# A minibinder against a PqqD family protein

The target was a PqqD family protein from Candidatus Schekmanbacteria, possibly a single domain of it: MEKTEEKKERFVFKDLGDELLIYDSQSDNAHFLNGTAKLVFELIQKNCSFDEIEEEIRKKFKVSDDKNVASEIKKTCEDLKTKGLL

The starting design was a 94-residue minibinder: KKKKKKKEEEEDEEEEENKFSFNIIKIQDPPLIREIIRVVRDFLRKNPDADEEEIKKTARRIARILGKENGLSKEEVKILTKLAIVFFEIFKKQ

The predicted pose of the binder on its target:
Amino acid sequence: MEKTEEKKERFVFKDLGDELLIYDSQSDNAHFLNGTAKLVFELIQKNCSFDEIEEEIRKKFKVSDDKNVASEIKKTCEDLKTKGLL
Amino acid sequence: KKKKKKKEEEEDEEEEENKFSFNIIKIQDPPLIREIIRVVRDFLRKNPDADEEEIKKTARRIARILGKENGLSKEEVKILTKLAIVFFEIFKKQ
Repeated sequence: MEKTEEKKERFVFKDLGDELLIYDSQSDNAHFLNGTAKLVFELIQKNCSFDEIEEEIRKKFKVSDDKNVASEIKKTCEDLKTKGLL
Repeated sequence: KKKKKKKEEEEDEEEEENKFSFNIIKIQDPPLIREIIRVVRDFLRKNPDADEEEIKKTARRIARILGKENGLSKEEVKILTKLAIVFFEIFKKQ
């Protein structure tokens, strides 16, 4: 039985491997997240803490210890929130 | 001094660091997105048997044409290409 014809899928997520595209079918906006922003988005959806997200970023992207990744994660989350994706 | 000659070493080394960024690009242009959708749907109607290679080629062509008309950068055109491919996937499943 498919009664899923209503538009219950406002957001279409396309995993592009190392990037993520998000299309908002209601407003006709699209967002393109590069690899680091994609990982932040995915881990926030899993309710990971900012500290956990930083650990995963540093594992995957080989970032120097002196880079302020925490600040970038916060800015990315604020940007996602402003864009209505969080 | 504590600056120690920063000659270089640490802040210059990095090409790898130059590639490390957190980037979210928003395409907030509903008329452009609707035009992509219209062209994608029209192509699928006229070419119901198009294979994946032809779809990718067409997506790039659509993005280049519409990107040029809208003054988009080369990077933005690459993003539009990926968006067009997503629309092909959505509408090809009928």

The site took in the target's strands and adjacent helices. Binder residues 23 to 27 formed a strand that paired with the target's backbone at A30, F32 and N34. Binder F20, F22 and I24 lay against a largely nonpolar surface that included target T36, V40, I57, I73 and L80. The binder's fourth helix covered the strands around target V12, K14, L21 and F32, while its second helix approached target D28 and N29.

The structures were all modeled, so every effect on binding described here is a prediction rather than a measurement. Each variant was compared with the baseline, the best design up to that point, which was initially the starting sequence.

## The loop and helix contacts

F20L, in the loop leading into the binder's strand, was predicted to be neutral. The phenylalanine had touched target T36, I57, F61, V63 and V69. Leucine kept T36, F61 and V63, lost I57 and V69, and picked up K67. A smaller hydrophobic side chain apparently covered this patch adequately, but with no gain the baseline stayed as it was.

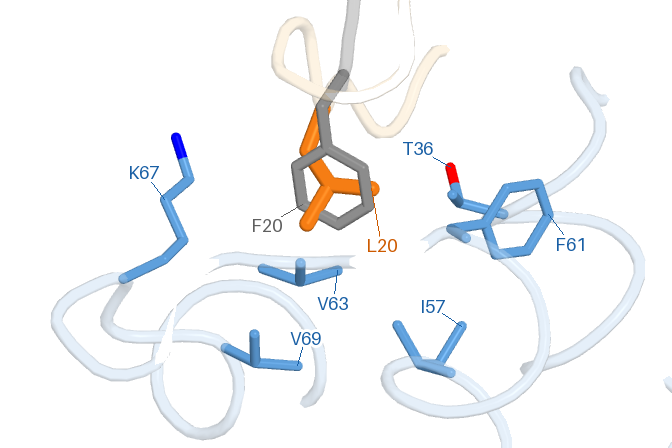
F20L near target T36, I57, F61, V63, K67 and V69, with the old side chain in gray, the new one in orange and target residues in blue. Each close-up shows one of several predicted models, with close polar atoms joined by dashes; a bond that most other predictions lack is treated as absent in the text.

R34K, on the binder's second helix, was predicted to be harmless. Arginine and lysine both formed a salt bridge with target D28, so either positive group seemed to serve. The baseline kept arginine.

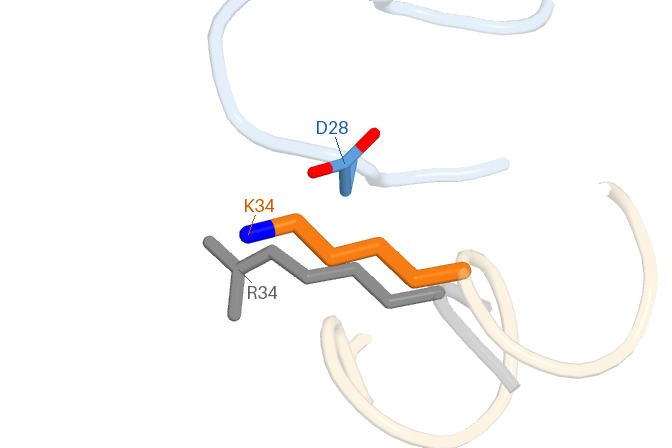
R34K beside target D28.

The calculation neither favored nor disfavored E89W, on the fourth helix. Glutamate had both rested against target K14 and paired with its charge, whereas tryptophan kept only the packing. A broad ring against the lysine may have made up for the salt bridge, or the bridge may have been worth little. The change was not kept.

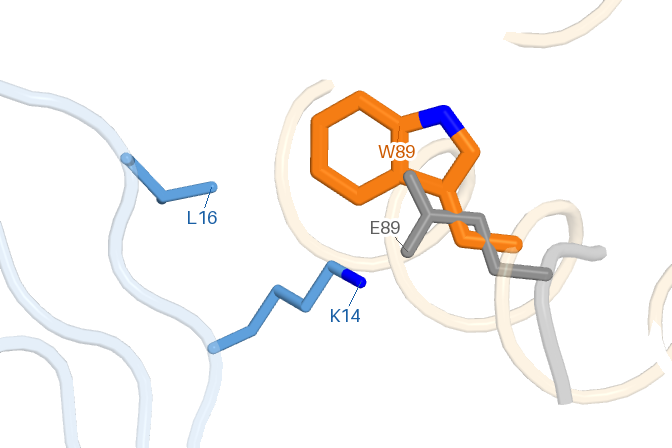
E89W with target K14 and L16.

## The strand and its flanks

I27Y, at the end of the binder's strand, was predicted to be deleterious. Isoleucine had made a backbone hydrogen bond with target A30. With tyrosine, the complex could not be modeled confidently, leaving no reliable contacts to explain the loss. One possibility is that isoleucine, which branches at its beta carbon and suits strands, helped hold the backbone in place. It was retained.

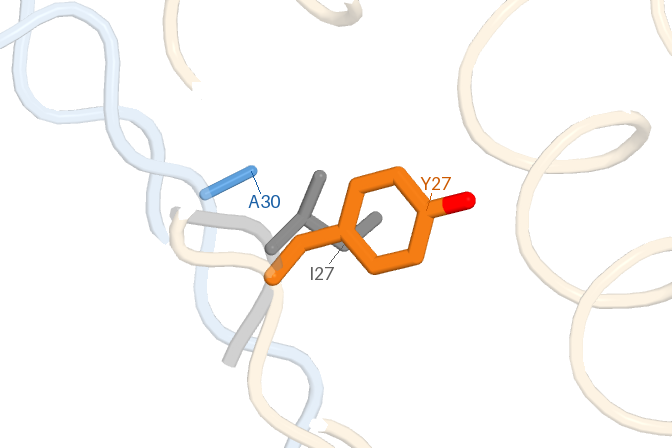
I27Y next to target A30.

For E17Q, in the binder's loop, the predicted effect was negligible. Glutamate had formed a salt bridge with target K67, and the uncharged glutamine found no lasting partner on the target. That ion pair probably contributed little, as is common where water competes for the charges. The baseline was unchanged.

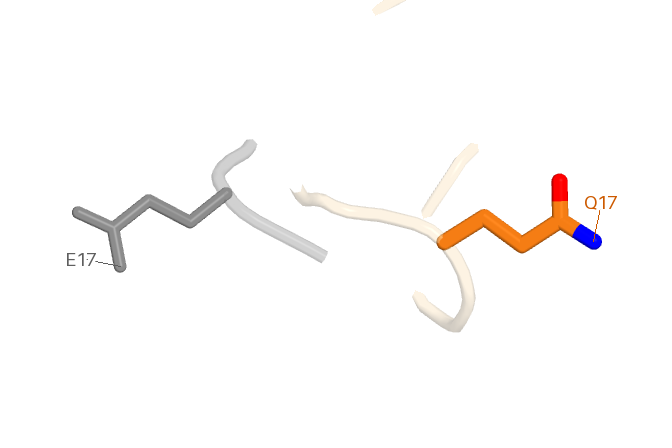
E17Q, with the old binder superimposed on the new pose and no target residue near enough to draw.

I27N was predicted to diminish binding and was discarded. In place of the isoleucine's backbone pairing with target A30, there was again no trustworthy binding arrangement. A large aromatic and a small polar residue had now both fared worse, which suggested a need for isoleucine's shape or strand preference, although the contacts could not establish that.

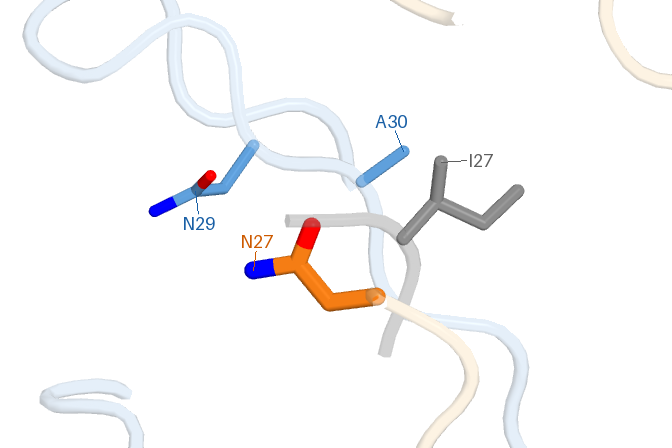
I27N near target N29 and A30.

I79K, on the fourth helix, was predicted to be neutral. Lysine preserved the isoleucine's contact with target F32 and added a salt bridge to target E19. Elsewhere, binder I27 gained contact with F32, while binder F20 lost target T36 and F61. These gains and losses may have canceled, and isoleucine stayed.

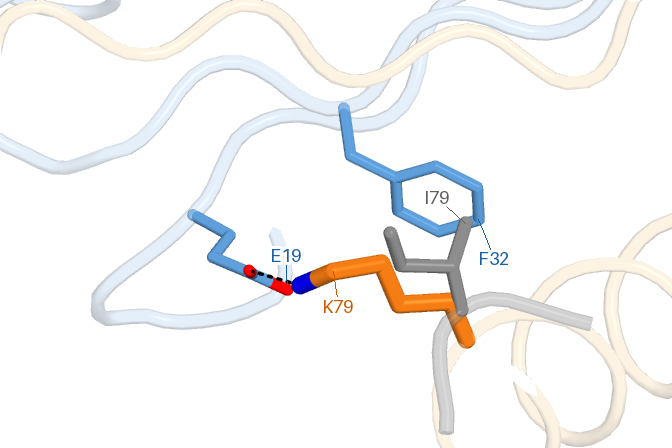
I79K with target E19 and F32.

E17G was predicted to be harmless. Removing the side chain eliminated the salt bridge to target K67 and left no persistent contact in its place. Together with the glutamine variant, this implied that the interface depended little on binder position 17. The change was not carried forward.

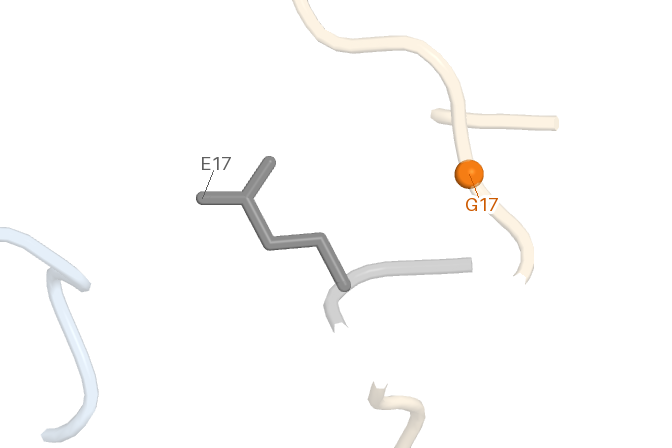
E17G, shown with the old binder overlaid on the new pose and no target residue within drawing range.

## The strand opposite target H31 to N34

N23Y, at the start of the binder's strand, had no appreciable predicted effect. Asparagine had lain against target N34 and was hydrogen bonded to it through the backbone. Tyrosine preserved those interactions and also reached target F32. The added aromatic contact brought no evident benefit, so asparagine remained.

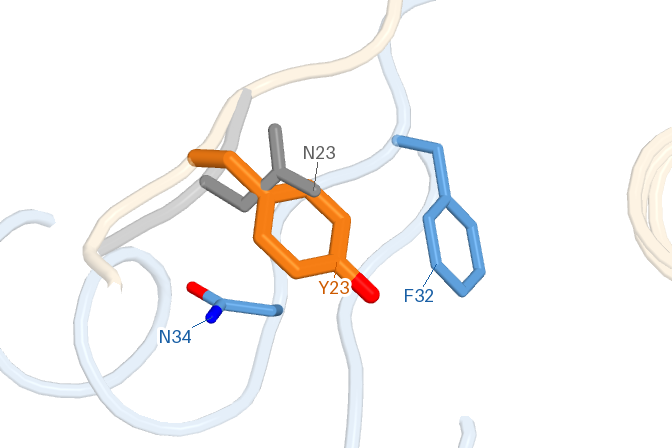
N23Y beside target F32 and N34.

N23D was also predicted to be neutral and was not adopted. Aspartate retained the asparagine's contacts with target N34 and added a further hydrogen bond to it. What seemed to matter here was the backbone pairing, which all these side chains allowed.

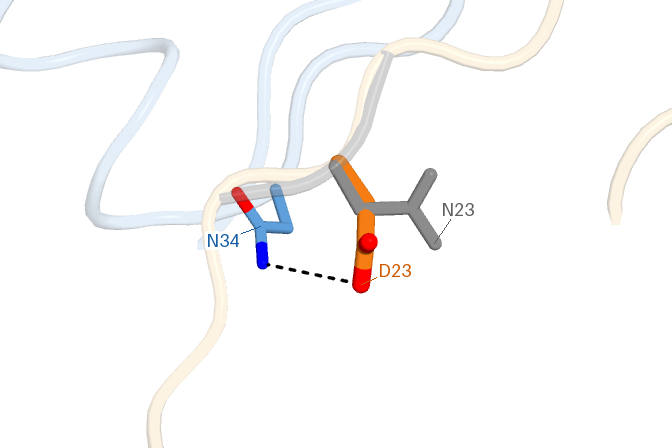
N23D next to target N34.

K26T, further along the strand, was predicted to boost binding greatly. Lysine had lain against target N29, H31 and K83, placing its positive charge near another lysine. Threonine gave up N29, stayed against H31, and formed hydrogen bonds to both H31 and K83. Elsewhere, binder K82 lost contact with target L16.

The gain plausibly came from a short hydroxyl-bearing side chain meeting polar partners, along with relief of charge repulsion. Threonine's beta branching may also have steadied the strand. This variant became the baseline.

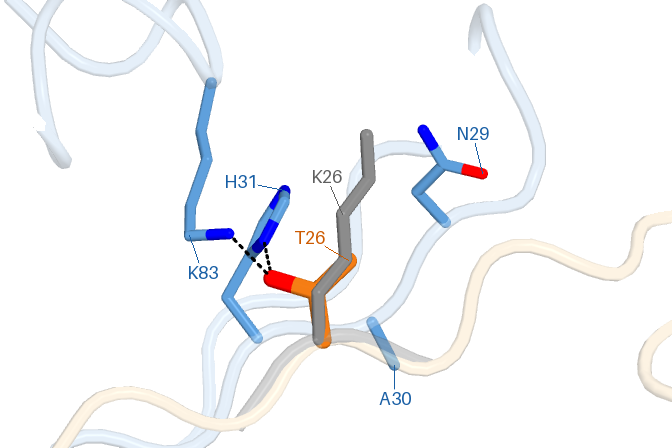
K26T among target N29, A30, H31 and K83.

The predicted effect of T26E was negative. Glutamate touched target H31 and K83 and formed a salt bridge with K83, but lacked the threonine's hydrogen bond to H31. Complementing the target's charge was evidently not enough. Both long, flexible side chains had ranked below threonine, pointing to its compact shape and hydrogen bonding as the likely advantages. Threonine stayed.

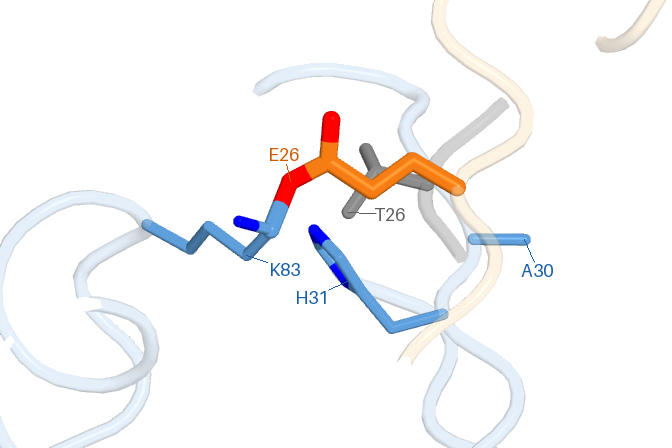
T26E with target A30, H31 and K83.

N23F, made on the baseline carrying T26, was predicted to be harmless. Like tyrosine, phenylalanine added contact with target F32 while preserving the packing and backbone hydrogen bonds at N34. The position again appeared indifferent to the side chains tried, and asparagine was kept.

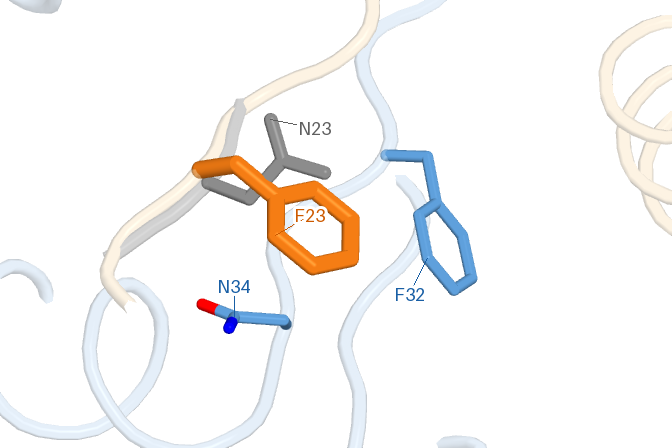
N23F beside target F32 and N34.

## The helices and the loop

V86L, on the fourth helix, was strongly favored by the calculation. Valine had touched only target K14, while the longer leucine reached V12 and L21 as well. Binder K82 also regained its contact with target L16. Leucine probably filled nonpolar space that valine had left open over the target's strands, and it is generally better suited to a helix. The change joined K26T in the new baseline.

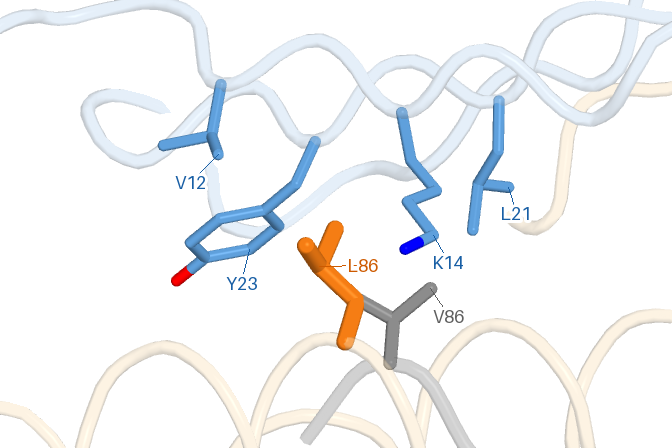
V86L near target V12, K14, L21 and Y23.

P30K, on the second helix, was predicted to be harmful. Proline and lysine both rested against target D28, and the lysine formed no salt bridge despite the neighboring acid. Binder F20 also lost contact with target V69. The local contacts did not explain the decline, though proline's rigidity may have helped set the start of this helix. Proline was retained.

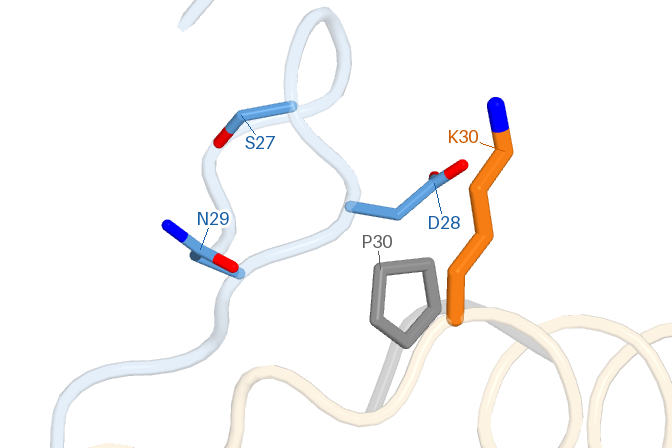
P30K near target S27, D28 and N29.

F20L, now on the baseline carrying T26 and L86, was again predicted to be neutral. Leucine kept the phenylalanine's contacts with target T36, F61, V63 and K67 but lost I57 and V69, while binder S21 gained a hydrogen bond to target N34. The smaller side chain was thus tolerated in both backgrounds, and the baseline kept phenylalanine.

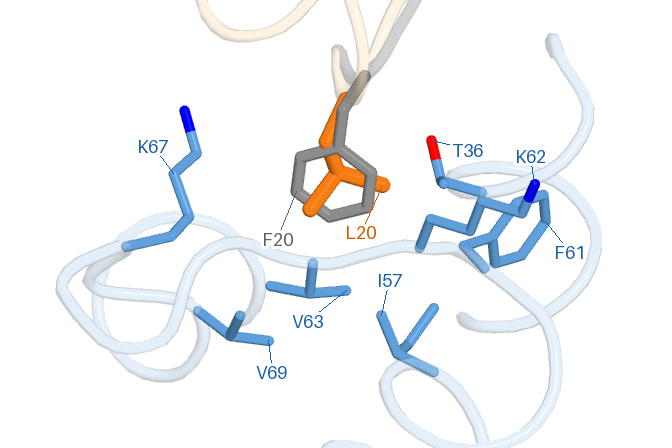
F20L with target T36, I57, F61, K62, V63, K67 and V69.

## The assembled interface

The best design overall carried K26T and V86L. It was predicted to bind far better than the start, and its interface was modeled with confidence.

Its sequence was: KKKKKKKEEEEDEEEEENKFSFNIITIQDPPLIREIIRVVRDFLRKNPDADEEEIKKTARRIARILGKENGLSKEEVKILTKLAILFFEIFKKQ

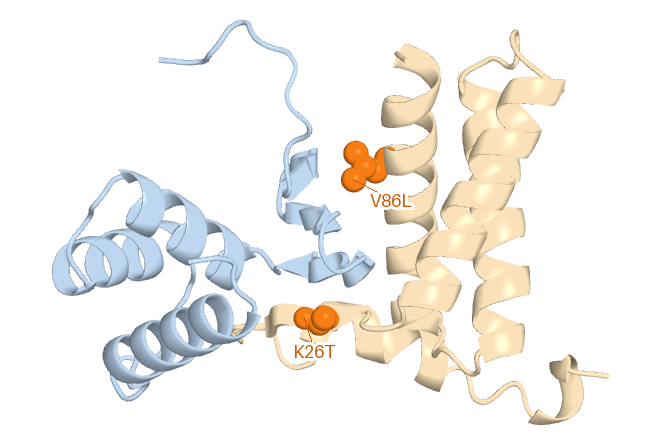
The final complex, with the target in pale blue, the binder in pale orange and the changed side chains at binder positions 26 and 86 as orange spheres.

The predictions favored a binder strand paired with target A30, F32 and N34, with hydrophobic side chains packed on either side. On the target's helices, these were binder F20, F22 and I24. On its strands, they were binder I79, L83, L86, F87 and I90. Of these, positions 22, 24, 83, 87 and 90 were never varied, so their importance rested on modeled contacts alone.

The clearest preferences were for a short, hydrogen-bonding threonine at binder position 26, facing target H31, and for leucine at 86, long enough to reach target V12 and L21. Isoleucine at 27 and proline at 30 were favored over the replacements tried. The calculation argued against long charged side chains at 26, tyrosine or asparagine at 27, and lysine at 30.

Binder positions 17, 20, 23, 34, 79 and 89 tolerated the changes tested. Adding a salt bridge never improved a variant, and losing one at 17 or 89 carried no clear cost. For this target, the predictions favored side chains that fitted closely along the paired strand and over the neighboring hydrophobic patch more than they favored additional charge pairs.